Student: The starting design is a nanobody against a MobA-like NTP transferase domain-containing protein from Actinomycetes.

Target: MPLPPLDLGAIILAGGTAARMGGVDKASIELHGRTLLTHTLDAVIDAGEVVVLGDWVATDRPVTFTREDPHHGGPVAGLLTGLDAFARSPRLVVVLAVDMPNVSMASLARLRAAVAERDGAVLCDLSGRRQLAMVLRADRLRAVRPAYGEEHGMPLHRLLDGLDLVDVPALGAEARDIDSWADLRDLAGPD

Nanobody: QVQLVESGGGLVQVGGSLRLSCVVSGSIFSRSNVGWYRQAPGKRREMVADITSEGNTKYAGSVKGRFTISRDNAKKTSYLQMNNVKPEDTGVYYCRLVDWYEYWGQGTQVTVSS

Co-folded model of the target and the binder:
Amino acid sequence: MPLPPLDLGAIILAGGTAARMGGVDKASIELHGRTLLTHTLDAVIDAGEVVVLGDWVATDRPVTFTREDPHHGGPVAGLLTGLDAFARSPRLVVVLAVDMPNVSMASLARLRAAVAERDGAVLCDLSGRRQLAMVLRADRLRAVRPAYGEEHGMPLHRLLDGLDLVDVPALGAEARDIDSWADLRDLAGPD
Amino acid sequence: QVQLVESGGGLVQVGGSLRLSCVVSGSIFSRSNVGWYRQAPGKRREMVADITSEGNTKYAGSVKGRFTISRDNAKKTSYLQMNNVKPEDTGVYYCRLVDWYEYWGQGTQVTVSS
Repeated sequence: MPLPPLDLGAIILAGGTAARMGGVDKASIELHGRTLLTHTLDAVIDAGEVVVLGDWVATDRPVTFTREDPHHGGPVAGLLTGLDAFARSPRLVVVLAVDMPNVSMASLARLRAAVAERDGAVLCDLSGRRQLAMVLRADRLRAVRPAYGEEHGMPLHRLLDGLDLVDVPALGAEARDIDSWADLRDLAGPD
Repeated sequence: QVQLVESGGGLVQVGGSLRLSCVVSGSIFSRSNVGWYRQAPGKRREMVADITSEGNTKYAGSVKGRFTISRDNAKKTSYLQMNNVKPEDTGVYYCRLVDWYEYWGQGTQVTVSS
């Protein structure tokens, strides 16, 4: 018996244990005393269910942690694994990476509004490049699902080219990502 | 803005070893899959090895047991350790990064001599 549909779900791509090989797990990096994962979870407080692709950590709200099949990796595999992990089928799904901590509830409200009658909306930086911050119609995403196994090594654009997406320009530092210790220092301010 | 630079190619004797590196500029490295591909003269480009963001590896049958792919997210670098090389390993080796888009390096030549 399926549960009633939910309006908004969230898929967070937090990375994995291999991301710590010789370095720091990006999801656990702190900005203003809070992890990047925590900042991302705050942005999706309106989501009825949240799925995190990454290692389990304690959270202030119910979150499903999962991982893609070890033999089928990459951003498409992560996205589809997240989509499959919802207990209730969402109408809209937010998809975020943890490396843009300035993406907020307000950012996502703009993306949701821009969806309108289209298949989704994607945040774009000043150069027009699409970012891993988007809102998609779940039924449309399911309709472009590749055959099992074909998602391995697939770039996101290959999957999403079949969708009618509107580009939403980033405001301020929304598209600013954490790439280096200098980026983290810049976002944290002088100490 | 994302650039991939391969290095470490060159001449290597049959049975020898060589280590290739792929240094990536850009923030997306740690969440992306990295692959190594090669192209011999007159042949199509083929997968050699790849490693997911989670660290899971795949290898072509022709290199399994001889080559090892690894990654260092702090250095934004993938390595391909080539051991016990054979003449058929000769070719241009390319690094591939997969995220929202796919990105390729310009390649590094490996030549196996007897």

How does it sit?

Tutor: Every structure and binding outcome here is a model's prediction, not a measurement. Residues are numbered sequentially along each chain, without an antibody scheme. CDR1 reaches the target's charged Lys26, Asp99, Asp177 and Asp179. CDR2 lies along the target's loop from Arg67 to Gly73. CDR3 pairs its backbone with the target's Leu156 and His157, and rests Trp100 against a largely nonpolar patch.

Student: What does p.Tyr103Arg do in CDR3?

Tutor: Predicted affinity decreases sharply. The binder's Tyr103 hydrogen-bonds to the target's Arg129, whereas the mutant has no reliable pose. Bringing two positive charges together is a plausible cause.

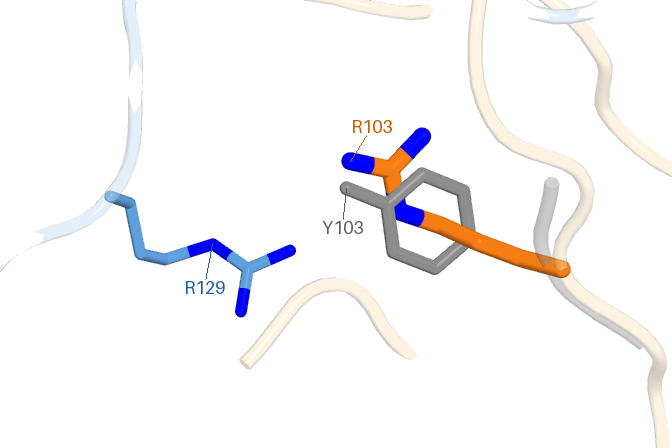
The p.Tyr103Arg mutant laid onto the earlier pose near Arg129, with the old side chain gray, the new one orange and target residues blue. Only one of the repeated predictions is pictured each time, with dashes for its possible hydrogen bonds; the text follows the consensus of the predictions, so the two can differ.

Student: And p.Asn33Ser, in CDR1?

Tutor: It ranks higher and becomes the working design. Asparagine hydrogen-bonds to the backbone of the target's Gly73 and Gly74, while serine only grazes Gly74 and Pro75. Elsewhere, binder Ser30 and Thr52 gain hydrogen bonds to target Lys26 and Glu68, respectively, and binder Arg31 gains a salt bridge to Asp177. Removing the amide may let the loops settle better.

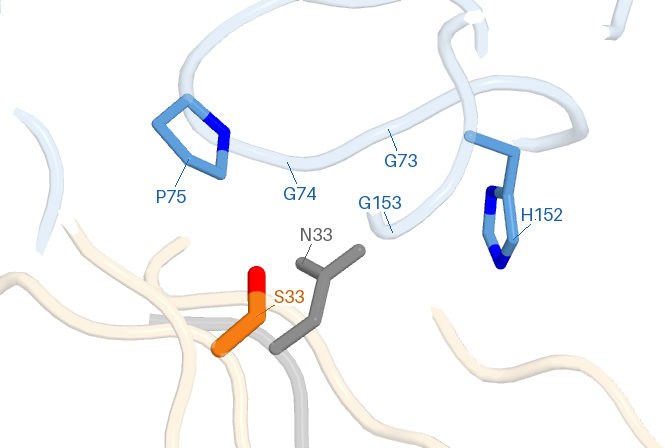
The p.Asn33Ser substitution beside the target's Gly73, Gly74 and Pro75.

Student: How does p.Thr52Lys fare in CDR2?

Tutor: The mutant ranks far lower. Threonine hydrogen-bonds to the target's Glu68 and rests against it and Gly73. Lysine's charge should suit a glutamate, but no dependable pose emerges, perhaps because the side chain is too long.

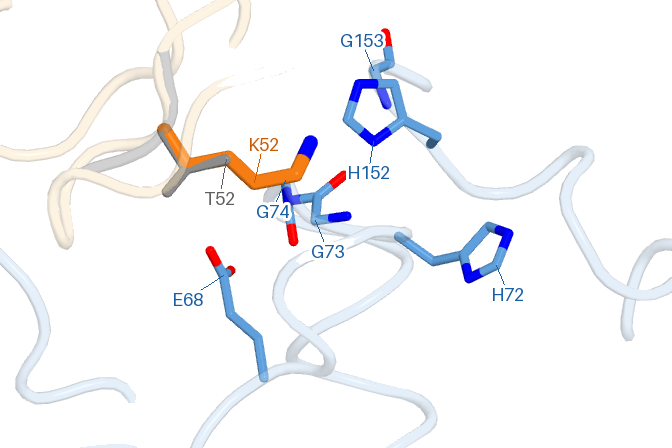
The p.Thr52Lys mutant laid onto the earlier pose near the target's Glu68 and Gly73.

Student: What about its neighbor, with p.Ser53Ile?

Tutor: There is a large decrease in predicted affinity. The binder's Ser53 makes backbone hydrogen bonds with the target's Gly16 and Thr17, and with isoleucine the placement becomes uncertain. Backbones this close probably leave little room for a branched side chain.

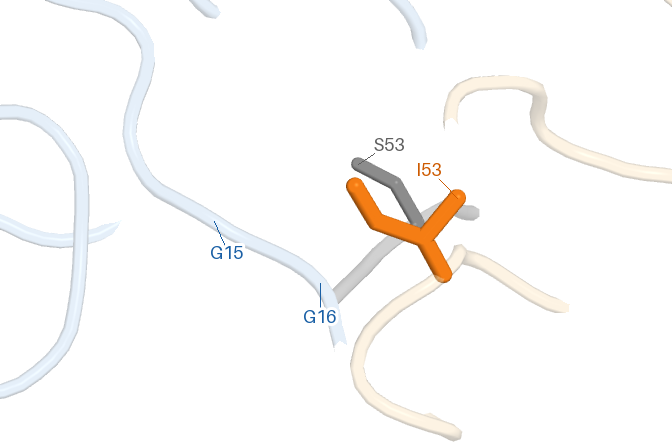
The p.Ser53Ile substitution near the target's Gly15 and Gly16.

Student: What happens with p.Asp99Thr in the binder's CDR3?

Tutor: It ranks much lower. The aspartate pairs its backbone with the target's Leu156, a bond threonine could in principle keep, yet the model cannot place the mutant with confidence. The contacts don't explain this, though aspartate may help shape the loop.

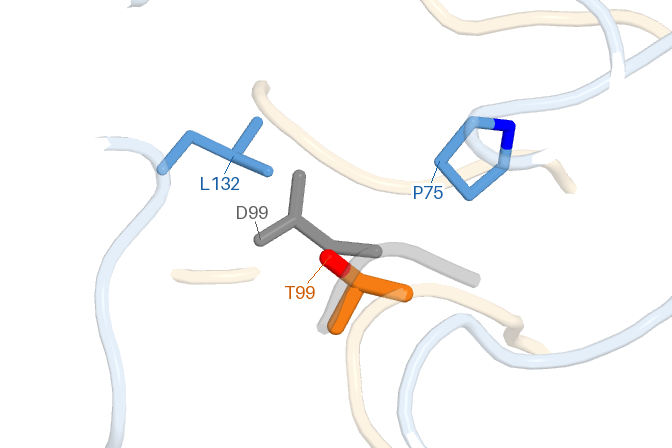
The binder's p.Asp99Thr substitution near the target's Pro75 and Leu132.

Student: And p.Thr52Asn in CDR2?

Tutor: Predicted affinity decreases. Asparagine keeps the hydrogen bond to the target's Glu68 but loses threonine's packing against Glu68 and Gly73. The binder also loses Arg31's salt bridge to Asp177, Ser53's backbone bond to Gly16 and Asn56's bond to Glu68. Threonine's shape seems to matter as well as its polarity.

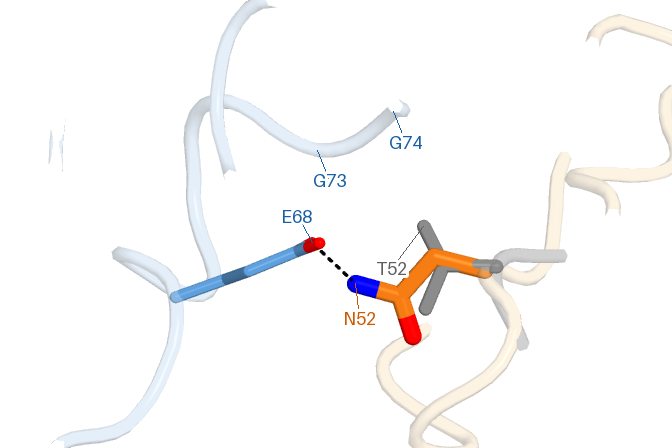
The p.Thr52Asn substitution beside the target's Glu68, Gly73 and Gly74.

Student: Back in CDR1, what does p.Ser33Leu do?

Tutor: Predicted affinity increases greatly, making this the working design. Where serine hardly reaches the target, leucine packs against its Gly74. Glycine leaves its backbone exposed, and a nonpolar side chain may cover that surface well. The gain comes even though binder Ser30 loses hydrogen bonds to target Lys26 and Asp179, and Arg31 loses its bridge to Asp177.

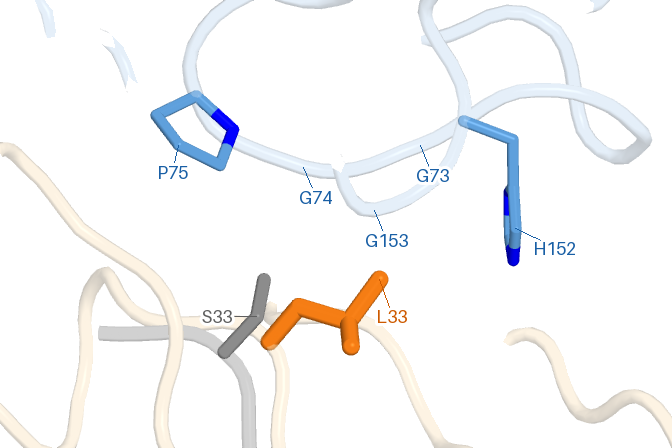
The p.Ser33Leu substitution beside the target's Gly73, Gly74, Pro75 and Gly153.

Student: How about p.Glu102Asn in CDR3?

Tutor: That mutant ranks far below the working design. Glutamate lies against the target's Pro155, whereas asparagine hydrogen-bonds to the target's Gln131 and Asp177 in a different pose. The new bonds therefore belong to another arrangement, and glutamate may help hold the original one.

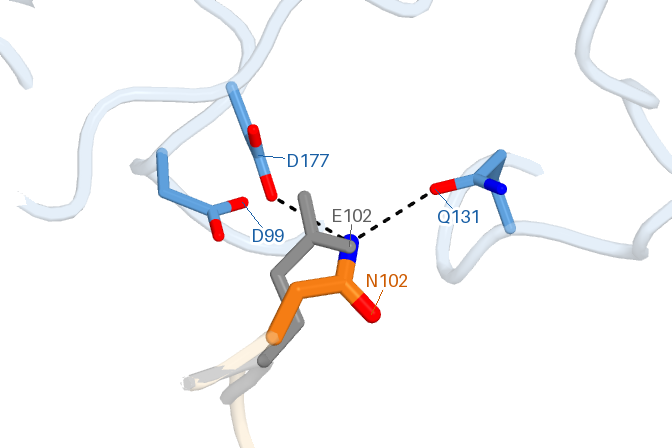
The p.Glu102Asn substitution near the target's Gln131 and Asp177, with the old binder laid onto the new pose.

Student: And next door, p.Tyr101Phe?

Tutor: It ranks lower. Tyrosine packs against the target's Arg129 and His157 and hydrogen-bonds to the backbone of Arg130. Phenylalanine retains only the His157 contact, and binder Glu102 slips off Pro155. The hydroxyl probably anchors the ring.

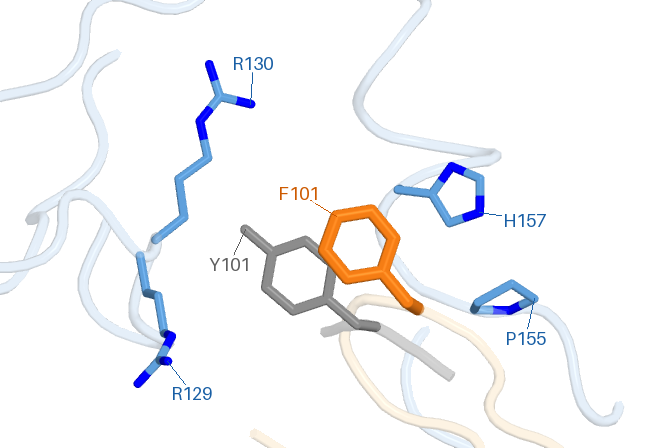
The p.Tyr101Phe substitution among the target's Arg129, Arg130 and His157.

Student: What does p.Thr52Lys do now that Leu33 is present?

Tutor: Predicted affinity decreases, though less steeply than before. Lysine keeps the packing on the target's Glu68 and Gly73, forms a salt bridge to Glu68 and bonds to His72's backbone. Binder Ser30 and Tyr103 gain contacts too, but binder Ser27 loses contacts with Asp177 and Asp179, and Glu54 loses its bond to Glu68's backbone. Accommodating the longer chain may cost more than the salt bridge returns.

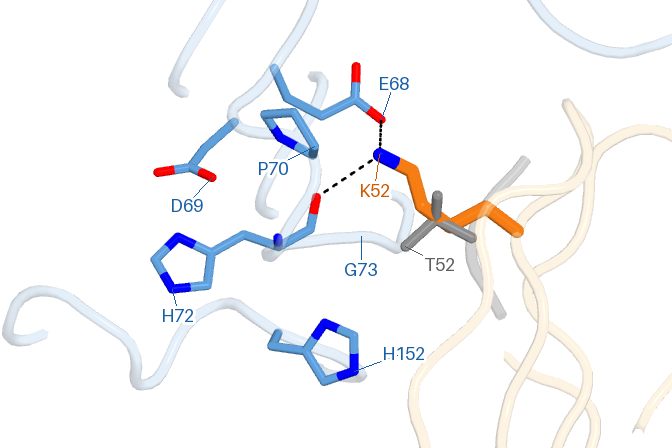
The p.Thr52Lys substitution beside the target's Glu68, His72 and Gly73.

Student: What about p.Ser53Ala in CDR2?

Tutor: The ranking is about the same, so serine stays. In the working design it only brushes the target's Gly16, Thr17 and Met21, while alanine makes a backbone hydrogen bond to Thr17. The hydroxyl appears dispensable if the residue remains small.

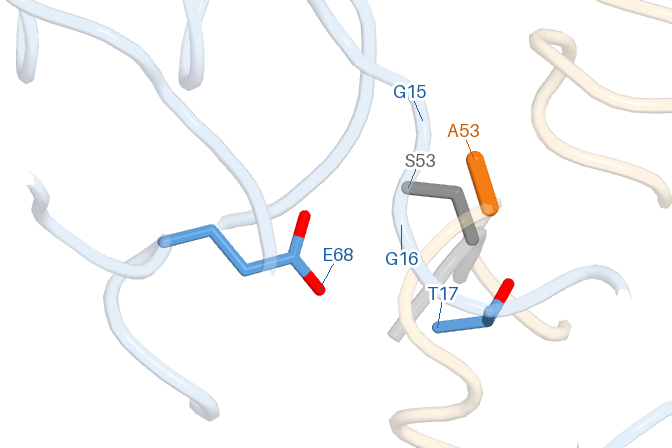
The p.Ser53Ala substitution near the target's Gly16 and Thr17.

Student: And p.Ser53Asp at the same position?

Tutor: A steep decrease in predicted affinity follows. In place of serine's light touch, aspartate puts a negative charge near the target's Glu68. The binder also loses Asn56's bond to Glu68, Lys58's bond to His71 and Glu102's packing on Pro155. Repulsion probably adds to the crowding suspected with isoleucine.

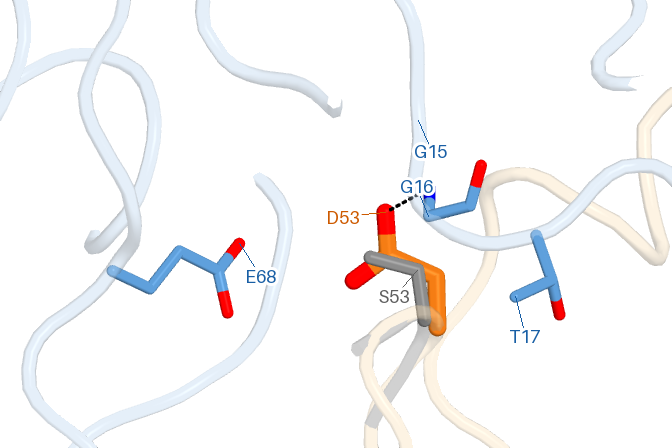
The p.Ser53Asp substitution near the target's Gly16, Thr17 and Glu68.

Student: How does p.Tyr103Gln compare in CDR3?

Tutor: Predicted affinity is essentially unchanged, and tyrosine is kept. Glutamine loses the hydrogen bond to the target's Arg129 and finds no lasting partner. Meanwhile, binder Ile28 and Phe29 gain contacts around target Asp177 and Asp179 as Ser27 loses some. The Arg129 bond looks optional, which supports charge as the trouble with arginine here.

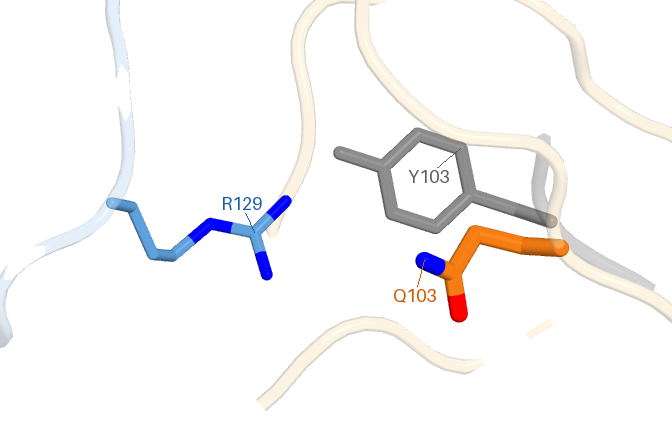
The p.Tyr103Gln substitution near the target's Arg129.

Student: What of p.Thr57Ile in CDR2?

Tutor: It ranks about level and is not carried forward. Neither side chain makes persistent contact with the target, so the added nonpolar surface presumably has nothing to meet.

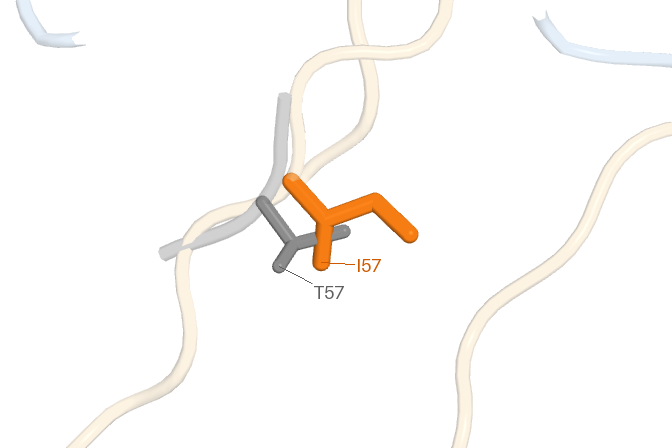
The p.Thr57Ile substitution, with no target residue close enough to be drawn.

Student: And the adjacent p.Lys58Arg?

Tutor: Predicted affinity hardly moves, so lysine remains. Lysine bonds to the backbone of the target's His71 and lies against His71 and His152. Arginine leaves His71 but both packs against and hydrogen-bonds to His152, apparently an even trade.

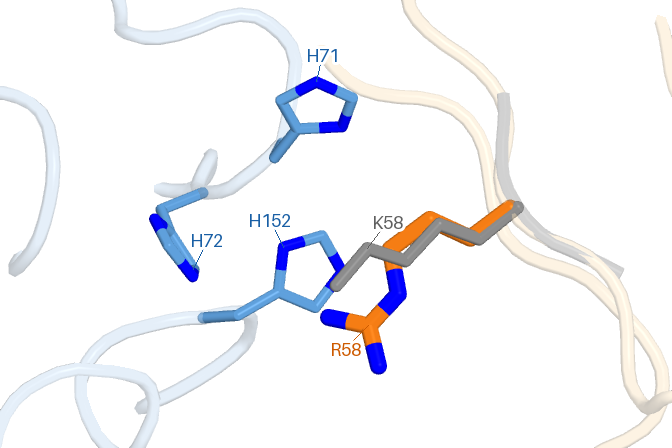
The p.Lys58Arg substitution beside the target's His71 and His152.

Student: What does p.Ser27Asn do in CDR1?

Tutor: It ranks much the same, and serine is retained. Serine hydrogen-bonds to the target's Asp177 and, through its backbone, to Lys26 and Asp179. Asparagine only packs against the aspartates, but binder Ser30 regains its bond to Lys26 and Arg31 its bridge to Asp177. These polar contacts seem able to stand in for one another.

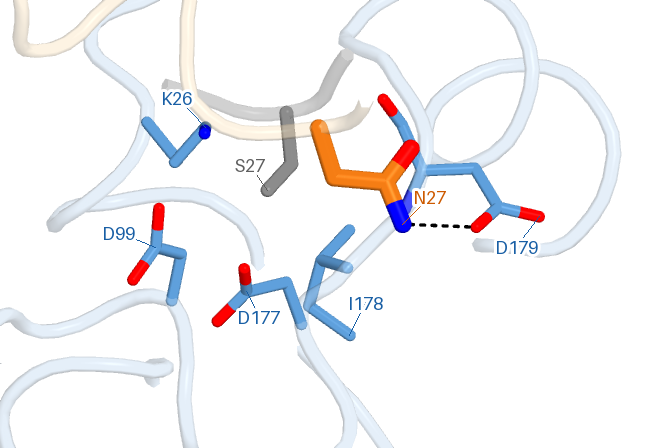
The p.Ser27Asn substitution near the target's Lys26, Asp177 and Asp179.

Student: How about p.Trp100Met in CDR3?

Tutor: Predicted affinity increases, and this becomes the working design. Methionine preserves the backbone bonds to the target's Leu156 and His157, and still packs against those residues, Arg130 and Leu160. It gives up tryptophan's contacts with target Val122, Gln131 and Met134. The lost contacts don't explain a gain, but a flexible nonpolar chain may fit with less strain than a rigid ring.

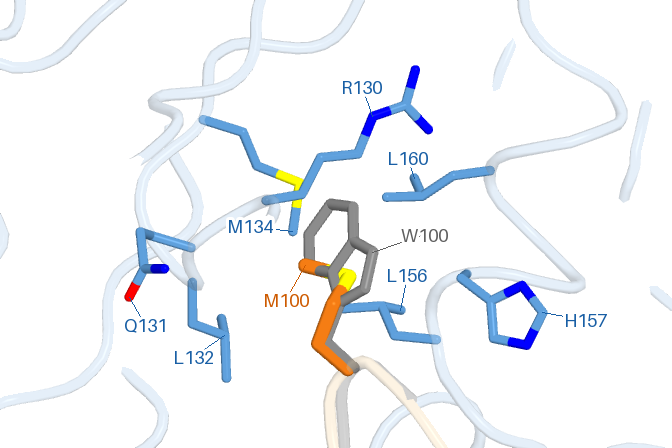
The p.Trp100Met substitution among the target's Arg130, Leu156, His157 and Leu160.

Student: And p.Asp50Phe in CDR2?

Tutor: The mutant ranks lower. Aspartate both touches and hydrogen-bonds to the target's His152, while phenylalanine can only pack against it. Binder Met100 gains contact with target Leu132, but binder Lys58 loses its hold on His71. The aspartate may serve both as a partner for histidine and as a support for that lysine.

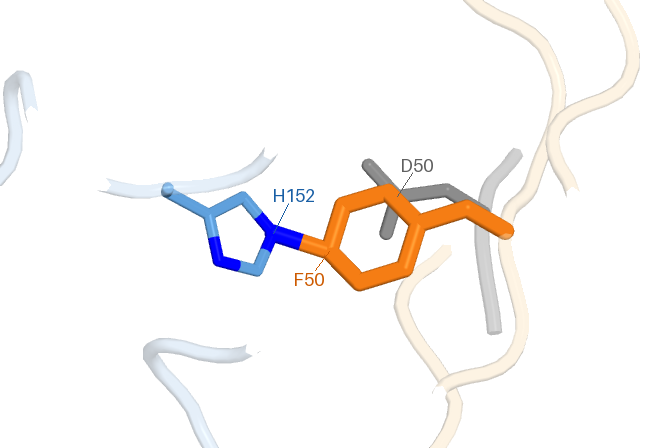
The p.Asp50Phe substitution beside the target's His152.

Student: Which design comes out best overall?

Tutor: The one carrying p.Asn33Leu+p.Trp100Met, with position 33 reached by way of serine. It ranks far higher than the start and has a confidently predicted interface, in which Leu33 rests against the target's Gly74 and Gly153.

Final design: QVQLVESGGGLVQVGGSLRLSCVVSGSIFSRSLVGWYRQAPGKRREMVADITSEGNTKYAGSVKGRFTISRDNAKKTSYLQMNNVKPEDTGVYYCRLVDMYEYWGQGTQVTVSS

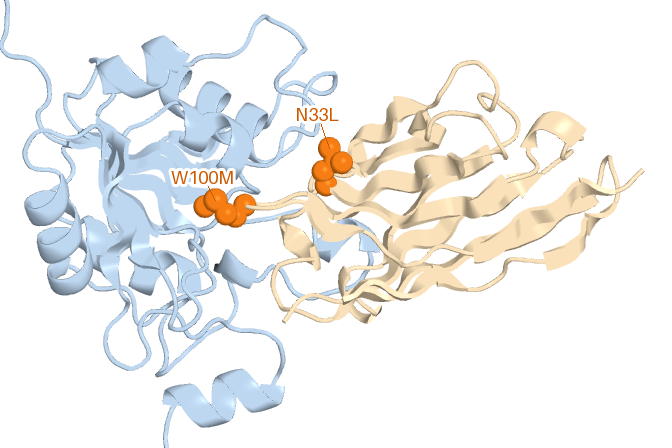
The whole final complex, with the target pale blue, the binder pale orange and the side chains that differ from the start as orange spheres.

Student: So what does this target want from a binder?

Tutor: The predictions favor nonpolar packing at two binder positions: leucine at 33, against the target's exposed glycines, and methionine at 100, against Leu156 and Leu160. Around them, they favor keeping CDR3's backbone pairing with Leu156 and His157, along with the binder's Asp99, Tyr101 with its hydroxyl, and Glu102. In CDR2 they favor aspartate at 50 for the target's His152, compact threonine at 52 for Glu68, and serine or alanine at 53.

Binder positions 27, 57 and 58 tolerate the substitutions tried, and 103 accepts neutral glutamine. The predictions argue against bulk or negative charge at 53, longer side chains at 52, an aromatic ring at 50, and arginine at 103 facing the target's Arg129. Here, how well a side chain fits appears to count for more than adding a hydrogen bond or salt bridge.